# Minibinder mutants against a Holdemanella glycosyltransferase

The target is a glycosyltransferase from Holdemanella, possibly a single domain of it.

Target sequence: MGAYDNCIILIPALQPDERLIQMIHGLHERGFHKIAVTDDGSSDDRQKYFQEVEIMGVKVIHHSKKMGKGVALRSALRLADEKIGESDFYITADCDGQYSPEDIEKVAKELLENPDCFVLGVRTYERKKVRK

Starting binder: QSKVREKPEGNGIIVFDPINDPKLIIDTIKDLVNDEEVIYEIEIVAYKKLKGPNGKEYRFIAEWAMTAGEDEDPTMTVEDEDGNEYTLR

Structure prediction before any mutation:
């Protein structure tokens, strides 16, 4: 049993590019195999990315139009229930290239070491607007 | 107020100890949004299914609503094991 077999990754996606494929590949290499993606109404020229990750074994559900991140996450959760099964741990991540599969793994490790905690992966910036 | 174990000085991980209380998570996020020196962008949310005071398990099903209007407080939507949805404030 792999270390992340009880982790489901939920990815809301709108207008993805090749970075979605790279994300899934990196997640698979690190042992994350339970992955659900919502296509939140992406244009036709983006469908090839969803088709590719489906070939790689990812579960994908398509919205006919943009419904928003919250609805997209709900759809991914339902898809995971139907096609993957329930799990103990849930990880939501965007596929816009700001976080890597390595960053997702760091968050997952922290969660598994502290399973009663809520864990956030964050980026920080100085607040430079007027003296704050 | 906050159960944050460690605030990072740069990019990193924030760990909450909510003690089975999603309201604590919301209150801590309010503190992060109101930080006068640091902007936090939340990229990954990771959790075990939450236990509520009634013994039911809950799953997070909505994004942060931290900017849903300039004057609106953040909210969290969860669902229980029976599929009932709750918006927490």
């Amino acid at each position: 049993m792999g270390a992340y077999d009880n982790c489901i990754i939920l990815i809301p996606a709108l207008q993805p590019d090749e970075r979605l494929i790279q994300m899934i590949h990196g997640l698979h290499e690190r042992g994350f195999h339970k992955i659900a993606v919502t296509d939140d109404g992406s244009s036709d020229d983006r469908q090839k990315y969803f088709q590719e990750v489906e070939i790689m074994g990812v579960k994908v559900i398509h919205h006919s139009k943009k419904m928003g991140k919250g609805v997209a996450l709900r759809s991914a959760l339902r898809l995971a229930d139907e096609k993957i099964g329930e799990s103990d741990f849930y990880i939501t991540a965007d596929c816009d290239g700001q976080y890597s599969p390595e960053d997702i793994e760091k968050v997952a490790k922290e969660l598994l070491e502290n399973p009663d905690c809520f864990v956030l992966g964050v980026r920080t910036y100085e607040r430079k607007k007027v003296r704050k | 107020q906050s159960k944050v174990r460690e605030k990072p000085e740069g990019n990193g991980i924030i760990v909450f100890d909510p003690i089975n209380d999603p309201k604590l998570i919301i209150d801590t996020i309010k503190d992060l949004v109101n930080d006068e020196e640091v902007i936090y962008e939340i990229e990954i949310v990771a959790y075990k299914k939450l236990k509520g005071p009634n013994g039911k398990e809950y799953r997070f099903i909505a994004e942060w609503a931290m900017t849903a209007g300039e004057d609106e407080d953040p909210t969290m939507t969860v669902e229980d094991e029976d599929g009932n949805e709750y918006t927490l404030r």

Every structure here is predicted, and every effect is computed from the modelled interface rather than measured.

## 1. Position 38

Replacing binder valine 38 with lysine is predicted to be neutral. This loop residue rests against target Thr124 as either amino acid, and the lysine adds a backbone hydrogen bond to target Arg127. Meanwhile, binder Ile44 loses its packing on target Tyr99. The long lysine stem may simply stand in for valine. The starting design remains the incumbent.

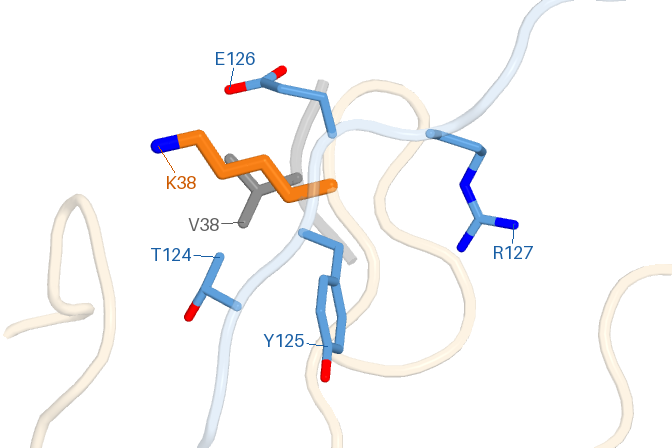
Binder valine 38 (gray, old side chain) to lysine (orange, new side chain), with target Thr124, Tyr125 and Arg127 in blue. Each close-up shows one of several predicted models, with close polar atoms joined by dashes; the discussion ignores those that don't recur across predictions.

## 2. Position 19

Binder isoleucine 19 to leucine is favored by the calculation. Neither side chain holds a steady target contact from this loop, so any effect is probably indirect. Binder Glu9 gains a backbone hydrogen bond with target Thr124, and at target Asn114, packing by binder Val15 appears while a hydrogen bond from binder Arg5 disappears. This mutant becomes the incumbent.

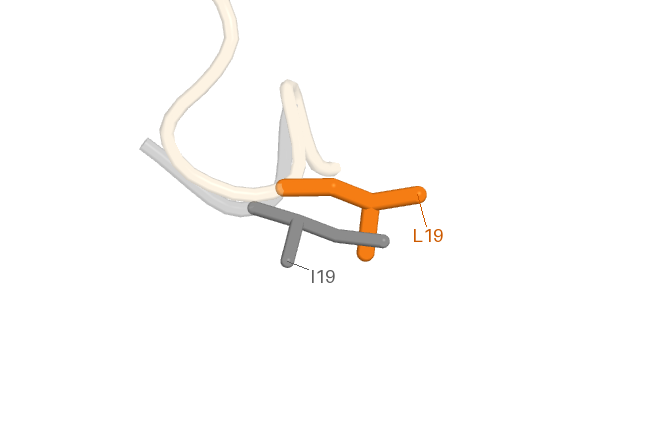
Binder isoleucine 19 to leucine, with no target residue near enough to draw.

## 3. Position 41

Binder glutamate 41 to serine makes no appreciable difference in silico. The residue, in the third strand, keeps its backbone pairing with target Arg123 but gives up a hydrogen bond and packing with target Tyr125. That suggests the main chain matters more here than the side chain. The incumbent stays.

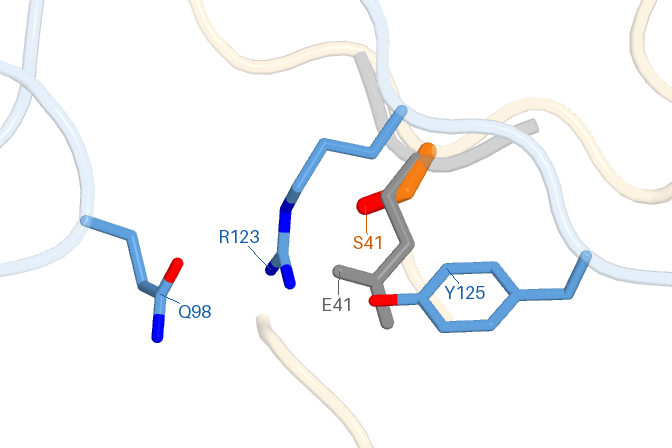
Binder glutamate 41 to serine, beside target Gln98, Arg123 and Tyr125.

## 4. Position 6

With binder glutamate 6 changed to valine, the mutant comes out behind in the prediction. The glutamate, in the first strand, only grazes target Tyr125, and valine makes no lasting contact. Nearby, binder Glu9 and Gly10 both lose backbone pairing with target Thr124, so the cost may lie in how this segment sits. The replacement is dropped.

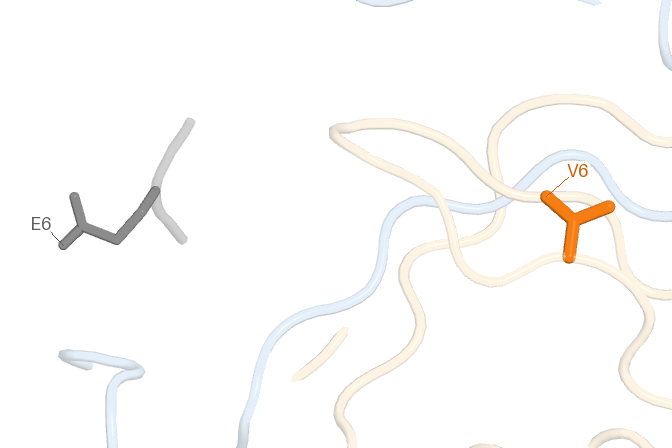
Binder glutamate 6 to valine, with the old binder overlaid on the new pose and no target residue in drawing range.

## 5. Position 37

The calculation disfavors binder glutamate 37 to glutamine. Both residues pair through the backbone of this loop with target Arg127, so the direct contact does not explain the result. Removing a negative charge near the target's basic tail could contribute, although the glutamate forms no salt bridge there. Glu37 is retained.

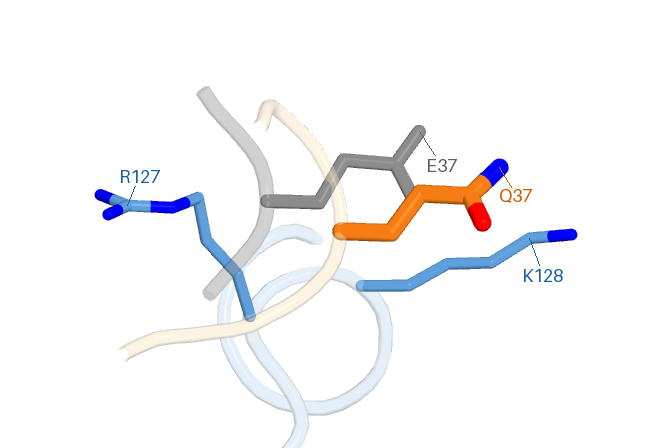
Binder glutamate 37 to glutamine, next to target Arg127 and Lys128.

## 6. Position 35

Binder aspartate 35 to glutamine is predicted to be strongly deleterious. The backbone hydrogen bond from this loop position to target Arg127 survives, but binder Ile39 comes off target Tyr125 and binder Glu9 lets go of target Thr124. A short aspartate often stabilizes a turn, and it may help shape this loop. The contacts alone do not account for so large a drop. The incumbent is unchanged.

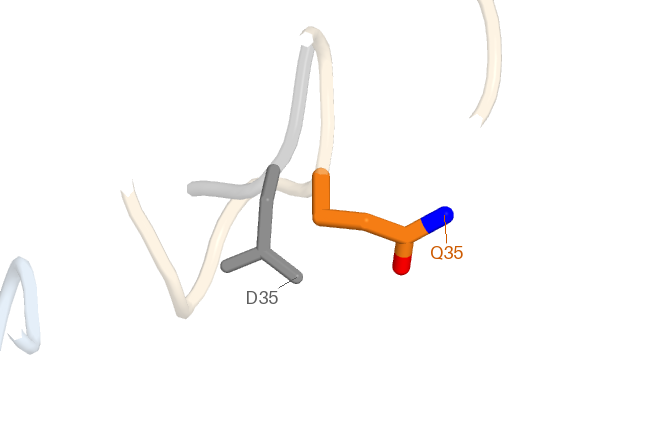
Binder aspartate 35 to glutamine, with no target residue close enough to show.

## 7. Positions 15, 18 and 35

This mutant combines binder valine 15 to isoleucine, proline 18 to leucine and aspartate 35 to glutamate, and it underperforms in silico. In the second strand, Ile15 keeps the valine's packing on target Glu110, Cys117 and Val119 but loses Asn114. Leu18 only brushes target Cys117, against which the proline packs. In the loop, Glu35 lacks the aspartate's backbone hydrogen bond to target Arg127.

All three sites loosen, and none can be singled out. A second loss with a longer residue at 35 is at least consistent with a preference for aspartate. None of the replacements is kept.

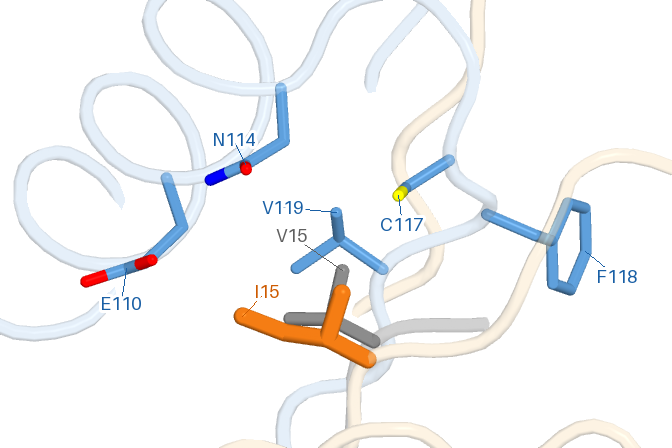
Binder valine 15 to isoleucine, among target Glu110, Asn114, Cys117, Phe118 and Val119.

## 8. Position 42

Changing binder isoleucine 42 to histidine is disfavored by the calculation. From the third strand, isoleucine packs against target Leu120, whereas histidine makes only glancing contact with target Tyr99, Gly121 and Val122. Binder Val45 also loses a backbone hydrogen bond to target Thr92. A polar ring is probably a poor substitute for a branched, strand-forming hydrocarbon on this nonpolar surface. Ile42 stays.

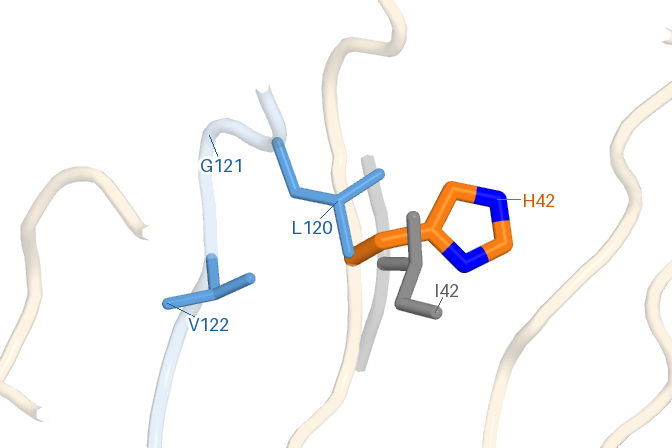
Binder isoleucine 42 to histidine, facing target Leu120, Gly121 and Val122.

## 9. Position 40

Binder tyrosine 40 to serine comes out behind in the prediction. The ring, also on the third strand, lies against target Thr124, while serine hardly reaches target Val122, Arg123 or Thr124. Binder Val38 stops packing on that threonine too. New contacts from binder Pro18 and Leu19 to target Phe118 and Asp116, respectively, apparently fail to make up for the missing bulk. The incumbent holds.

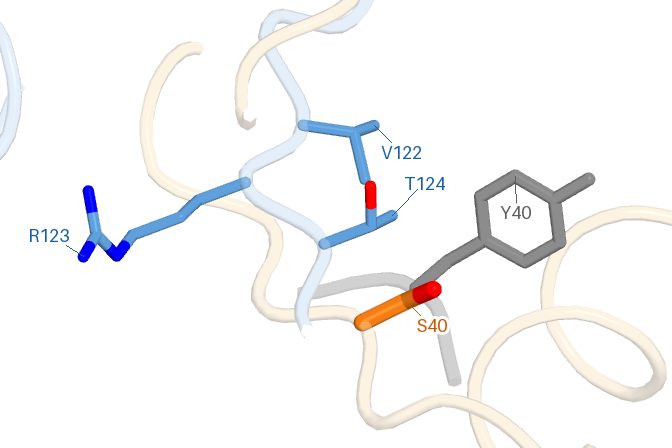
Binder tyrosine 40 to serine, alongside target Val122, Arg123 and Thr124.

## 10. Position 4

Binder valine 4 to leucine underperforms in silico. Neither residue has a stable target contact from this N-terminal loop. Elsewhere, binder Glu9, Val15 and Lys49 lose contacts with target Thr124, Asn114 and Glu86, respectively. These scattered changes offer no clear local explanation, and the mutant is set aside.

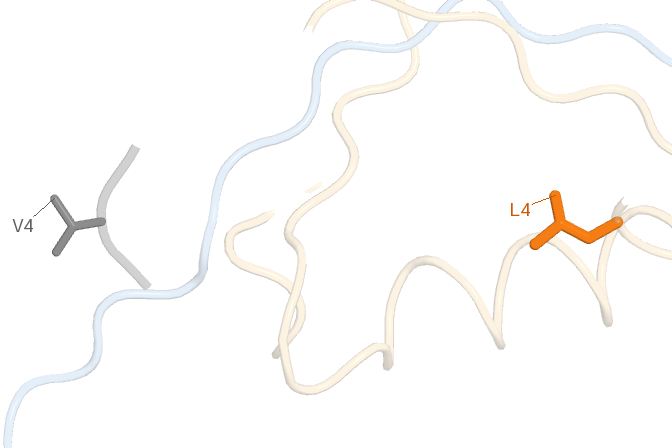
Binder valine 4 to leucine, with the old binder superposed on the new pose and no target residue near enough to draw.

## 11. Position 17

Binder aspartate 17 to isoleucine is predicted to be beneficial. The aspartate, in the second strand, barely meets target Asp116 and Cys117. Isoleucine instead pairs its backbone with target Phe118 and packs against both Phe118 and Leu120. Binder Ile13 now pairs with target Val122, while binder Glu9 leaves target Thr124 for a salt bridge with target Lys106.

In the starting design, binder Gly12 and Phe16 are the backbone partners of target Val122 and Phe118, so the strand appears to have slid by one residue. The gain plausibly comes from exchanging an acid near target Asp116 for a β-branched residue that suits both the strand and the hydrophobic patch. This mutant is the new incumbent.

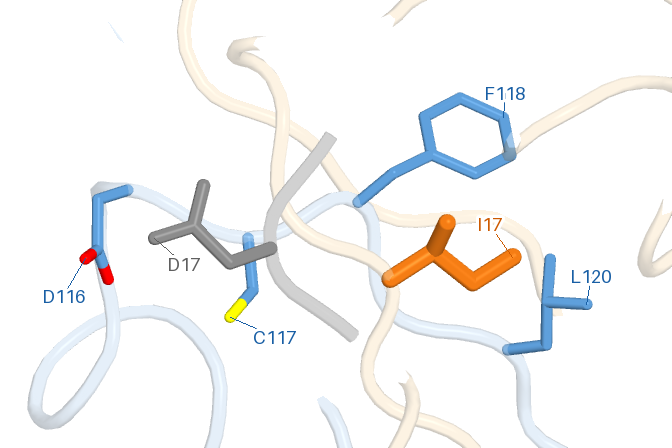
Binder aspartate 17 to isoleucine, with target Asp116, Cys117, Phe118 and Leu120.

## 12. Positions 9, 41 and 74

Together, binder glutamate 9 to leucine, glutamate 41 to serine and proline 74 to valine outperform the incumbent in silico. Leu9, in the first strand, gives up the salt bridge with target Lys106 but still packs on it and extends to target Tyr99 and Asp103. Ser41 again keeps the backbone pairing with target Arg123 and loses target Tyr125. Loop position 74 has no steady target contact before or after. Elsewhere, binder Glu63 gains a salt bridge with target Arg74.

The broader packing of Leu9 is a plausible contributor, especially as Ser41 alone is neutral in an earlier background, but this mutant does not isolate it. All three replacements are carried forward.

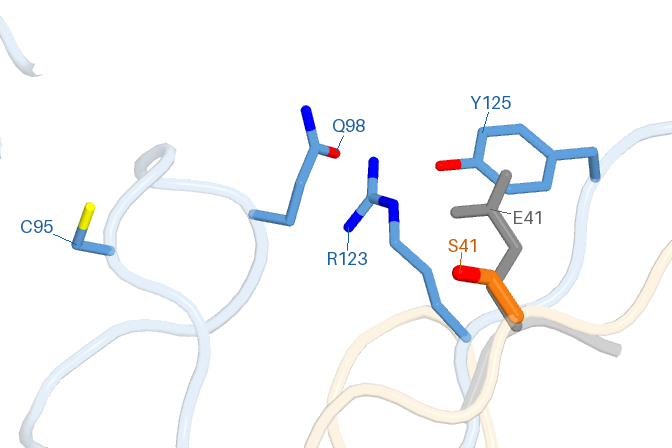
Binder glutamate 41 to serine, near target Cys95, Gln98, Arg123 and Tyr125.

## 13. Positions 18, 19 and 47

The combination of binder proline 18 to lysine, leucine 19 to phenylalanine and tyrosine 47 to histidine falls far behind in the prediction. Lys18 forms a salt bridge with target Asp116, which the proline barely contacts. Leu19 by now packs on target Asp116, Cys117 and Phe118, and phenylalanine keeps only its contacts with Asp116. In the third strand, His47 preserves the tyrosine's contacts with target Tyr90 and Phe118, though with a smaller, more polar ring.

Poorer coverage around target Phe118 may outweigh the new salt bridge, but the loss cannot be assigned to one replacement. All three are discarded.

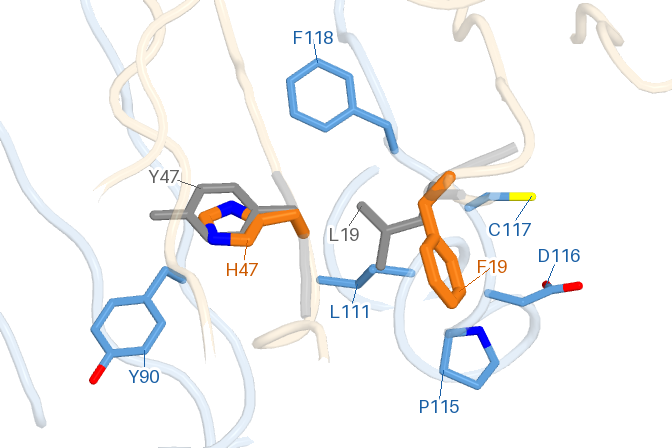
Binder tyrosine 47 to histidine and leucine 19 to phenylalanine, with target Tyr90, Asp116, Cys117 and Phe118.

## 14. Position 14

Binder isoleucine 14 to threonine is predicted to be deleterious. From the second strand, isoleucine packs on Val107 in a target helix. Threonine loses that contact and instead forms a backbone hydrogen bond with target Val122. Both residues are β-branched, so the likely cost is lost nonpolar surface. The incumbent keeps Ile14.

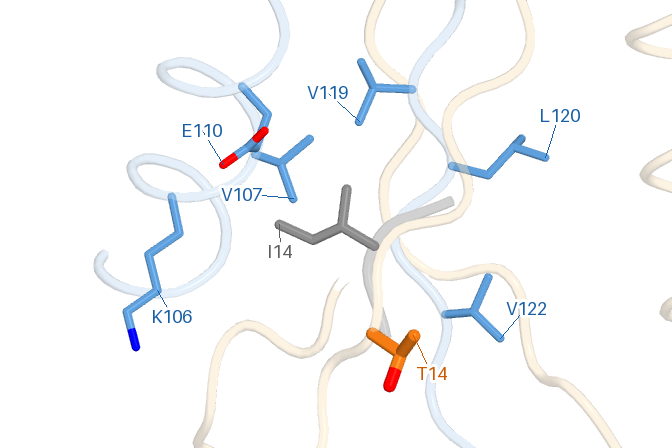
Binder isoleucine 14 to threonine, surrounded by target Lys106, Val107, Glu110, Val119 and Val122.

## 15. Positions 7, 43 and 63

A mutant carrying binder lysine 7 to arginine, glutamate 43 to aspartate and glutamate 63 to lysine is disfavored by the calculation. Arg7, in the first strand, preserves the packing and salt bridge with target Glu110. In the third strand, the shorter Asp43 keeps its backbone bonds but loses packing on target Gln98 and Arg123, and puts its charge close to target Asp94. Loop residue Lys63 loses the glutamate's packing on target Gly70 and its salt bridge with target Arg74.

Unfavorable charge placement at 43 and 63 could explain the result, though neither is tested alone. The incumbent stands.

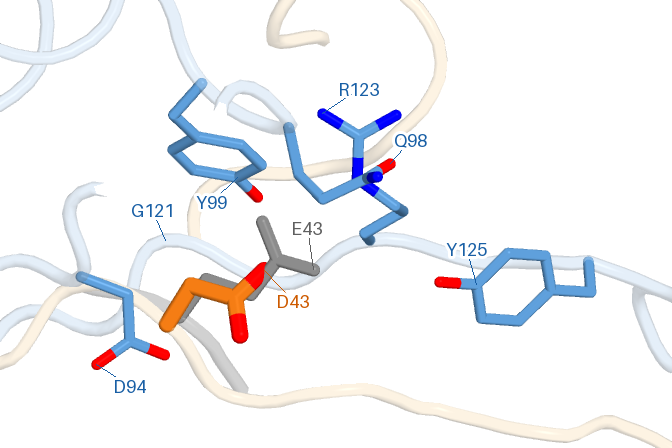
Binder glutamate 43 to aspartate, amid target Asp94, Gln98, Tyr99, Gly121 and Arg123.

## 16. Position 68

Binder alanine 68 to valine comes out ahead in the prediction. This loop position has no persistent target contact with either residue. Binder Glu43 even loses its packing on target Gln98, and binder Glu63 its salt bridge with target Arg74, so neither contact appears essential. The contacts do not explain the gain. The mutant becomes the incumbent.

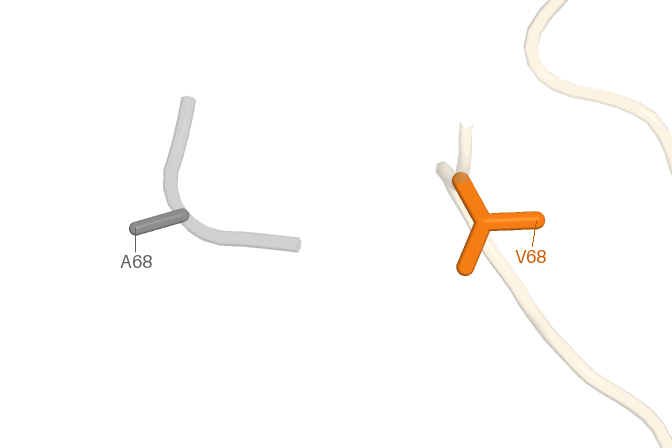
Binder alanine 68 to valine, with the old binder overlaid on the new pose and no target residue within drawing distance.

## The best design

The best design carries Leu9, Ile17, Leu19, Ser41, Val68 and Val74. It is predicted to be far better than the starting binder, and its interface is modelled with confidence.

Final binder: QSKVREKPLGNGIIVFIPLNDPKLIIDTIKDLVNDEEVIYSIEIVAYKKLKGPNGKEYRFIAEWAMTVGEDEDVTMTVEDEDGNEYTLR

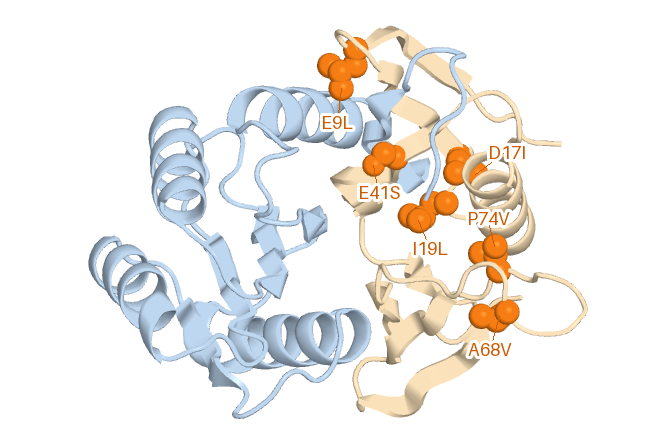
The final complex, with the target in pale blue, the binder in pale orange and side chains that differ from the start as orange spheres.

## What the predictions favor against this target

The predictions favor a binder that completes the target's β-sheet. Binder Ile13, Val15 and Ile17 pair through the backbone with one side of the target strand running from Cys117 to Thr124. Binder residues 39 to 49 follow its other side and also pair with target Tyr90 and Thr92.

Hydrophobic side chains are favored over this framework. Binder Ile17 and Ile42 cover target Leu120, Ile14 meets target Val107, and the large ring of Tyr40 covers target Val122 and Thr124. Binder Leu19, Val45 and Tyr47 join Ile17 around target Phe118, while Phe16, Ile44 and Ala46 face the target helix from Asp103 to Leu111. Small serine suffices at binder position 41, and lysine is tolerated at 38.

Around this core, the final model pairs binder Lys7, Glu43, Lys49, Arg59 and Glu85 with target Glu110, Arg123, Glu86, Asp81 and Arg74, respectively, though their individual value is not established.

The calculations argue against smaller or more polar residues at binder positions 14, 40 and 42, and against aspartate at 17. They also favor retaining binder Asp35 and Glu37 in the loop near the target's basic tail. A new salt bridge or hydrogen bond is no assurance of a predicted gain when packing is lost along with it.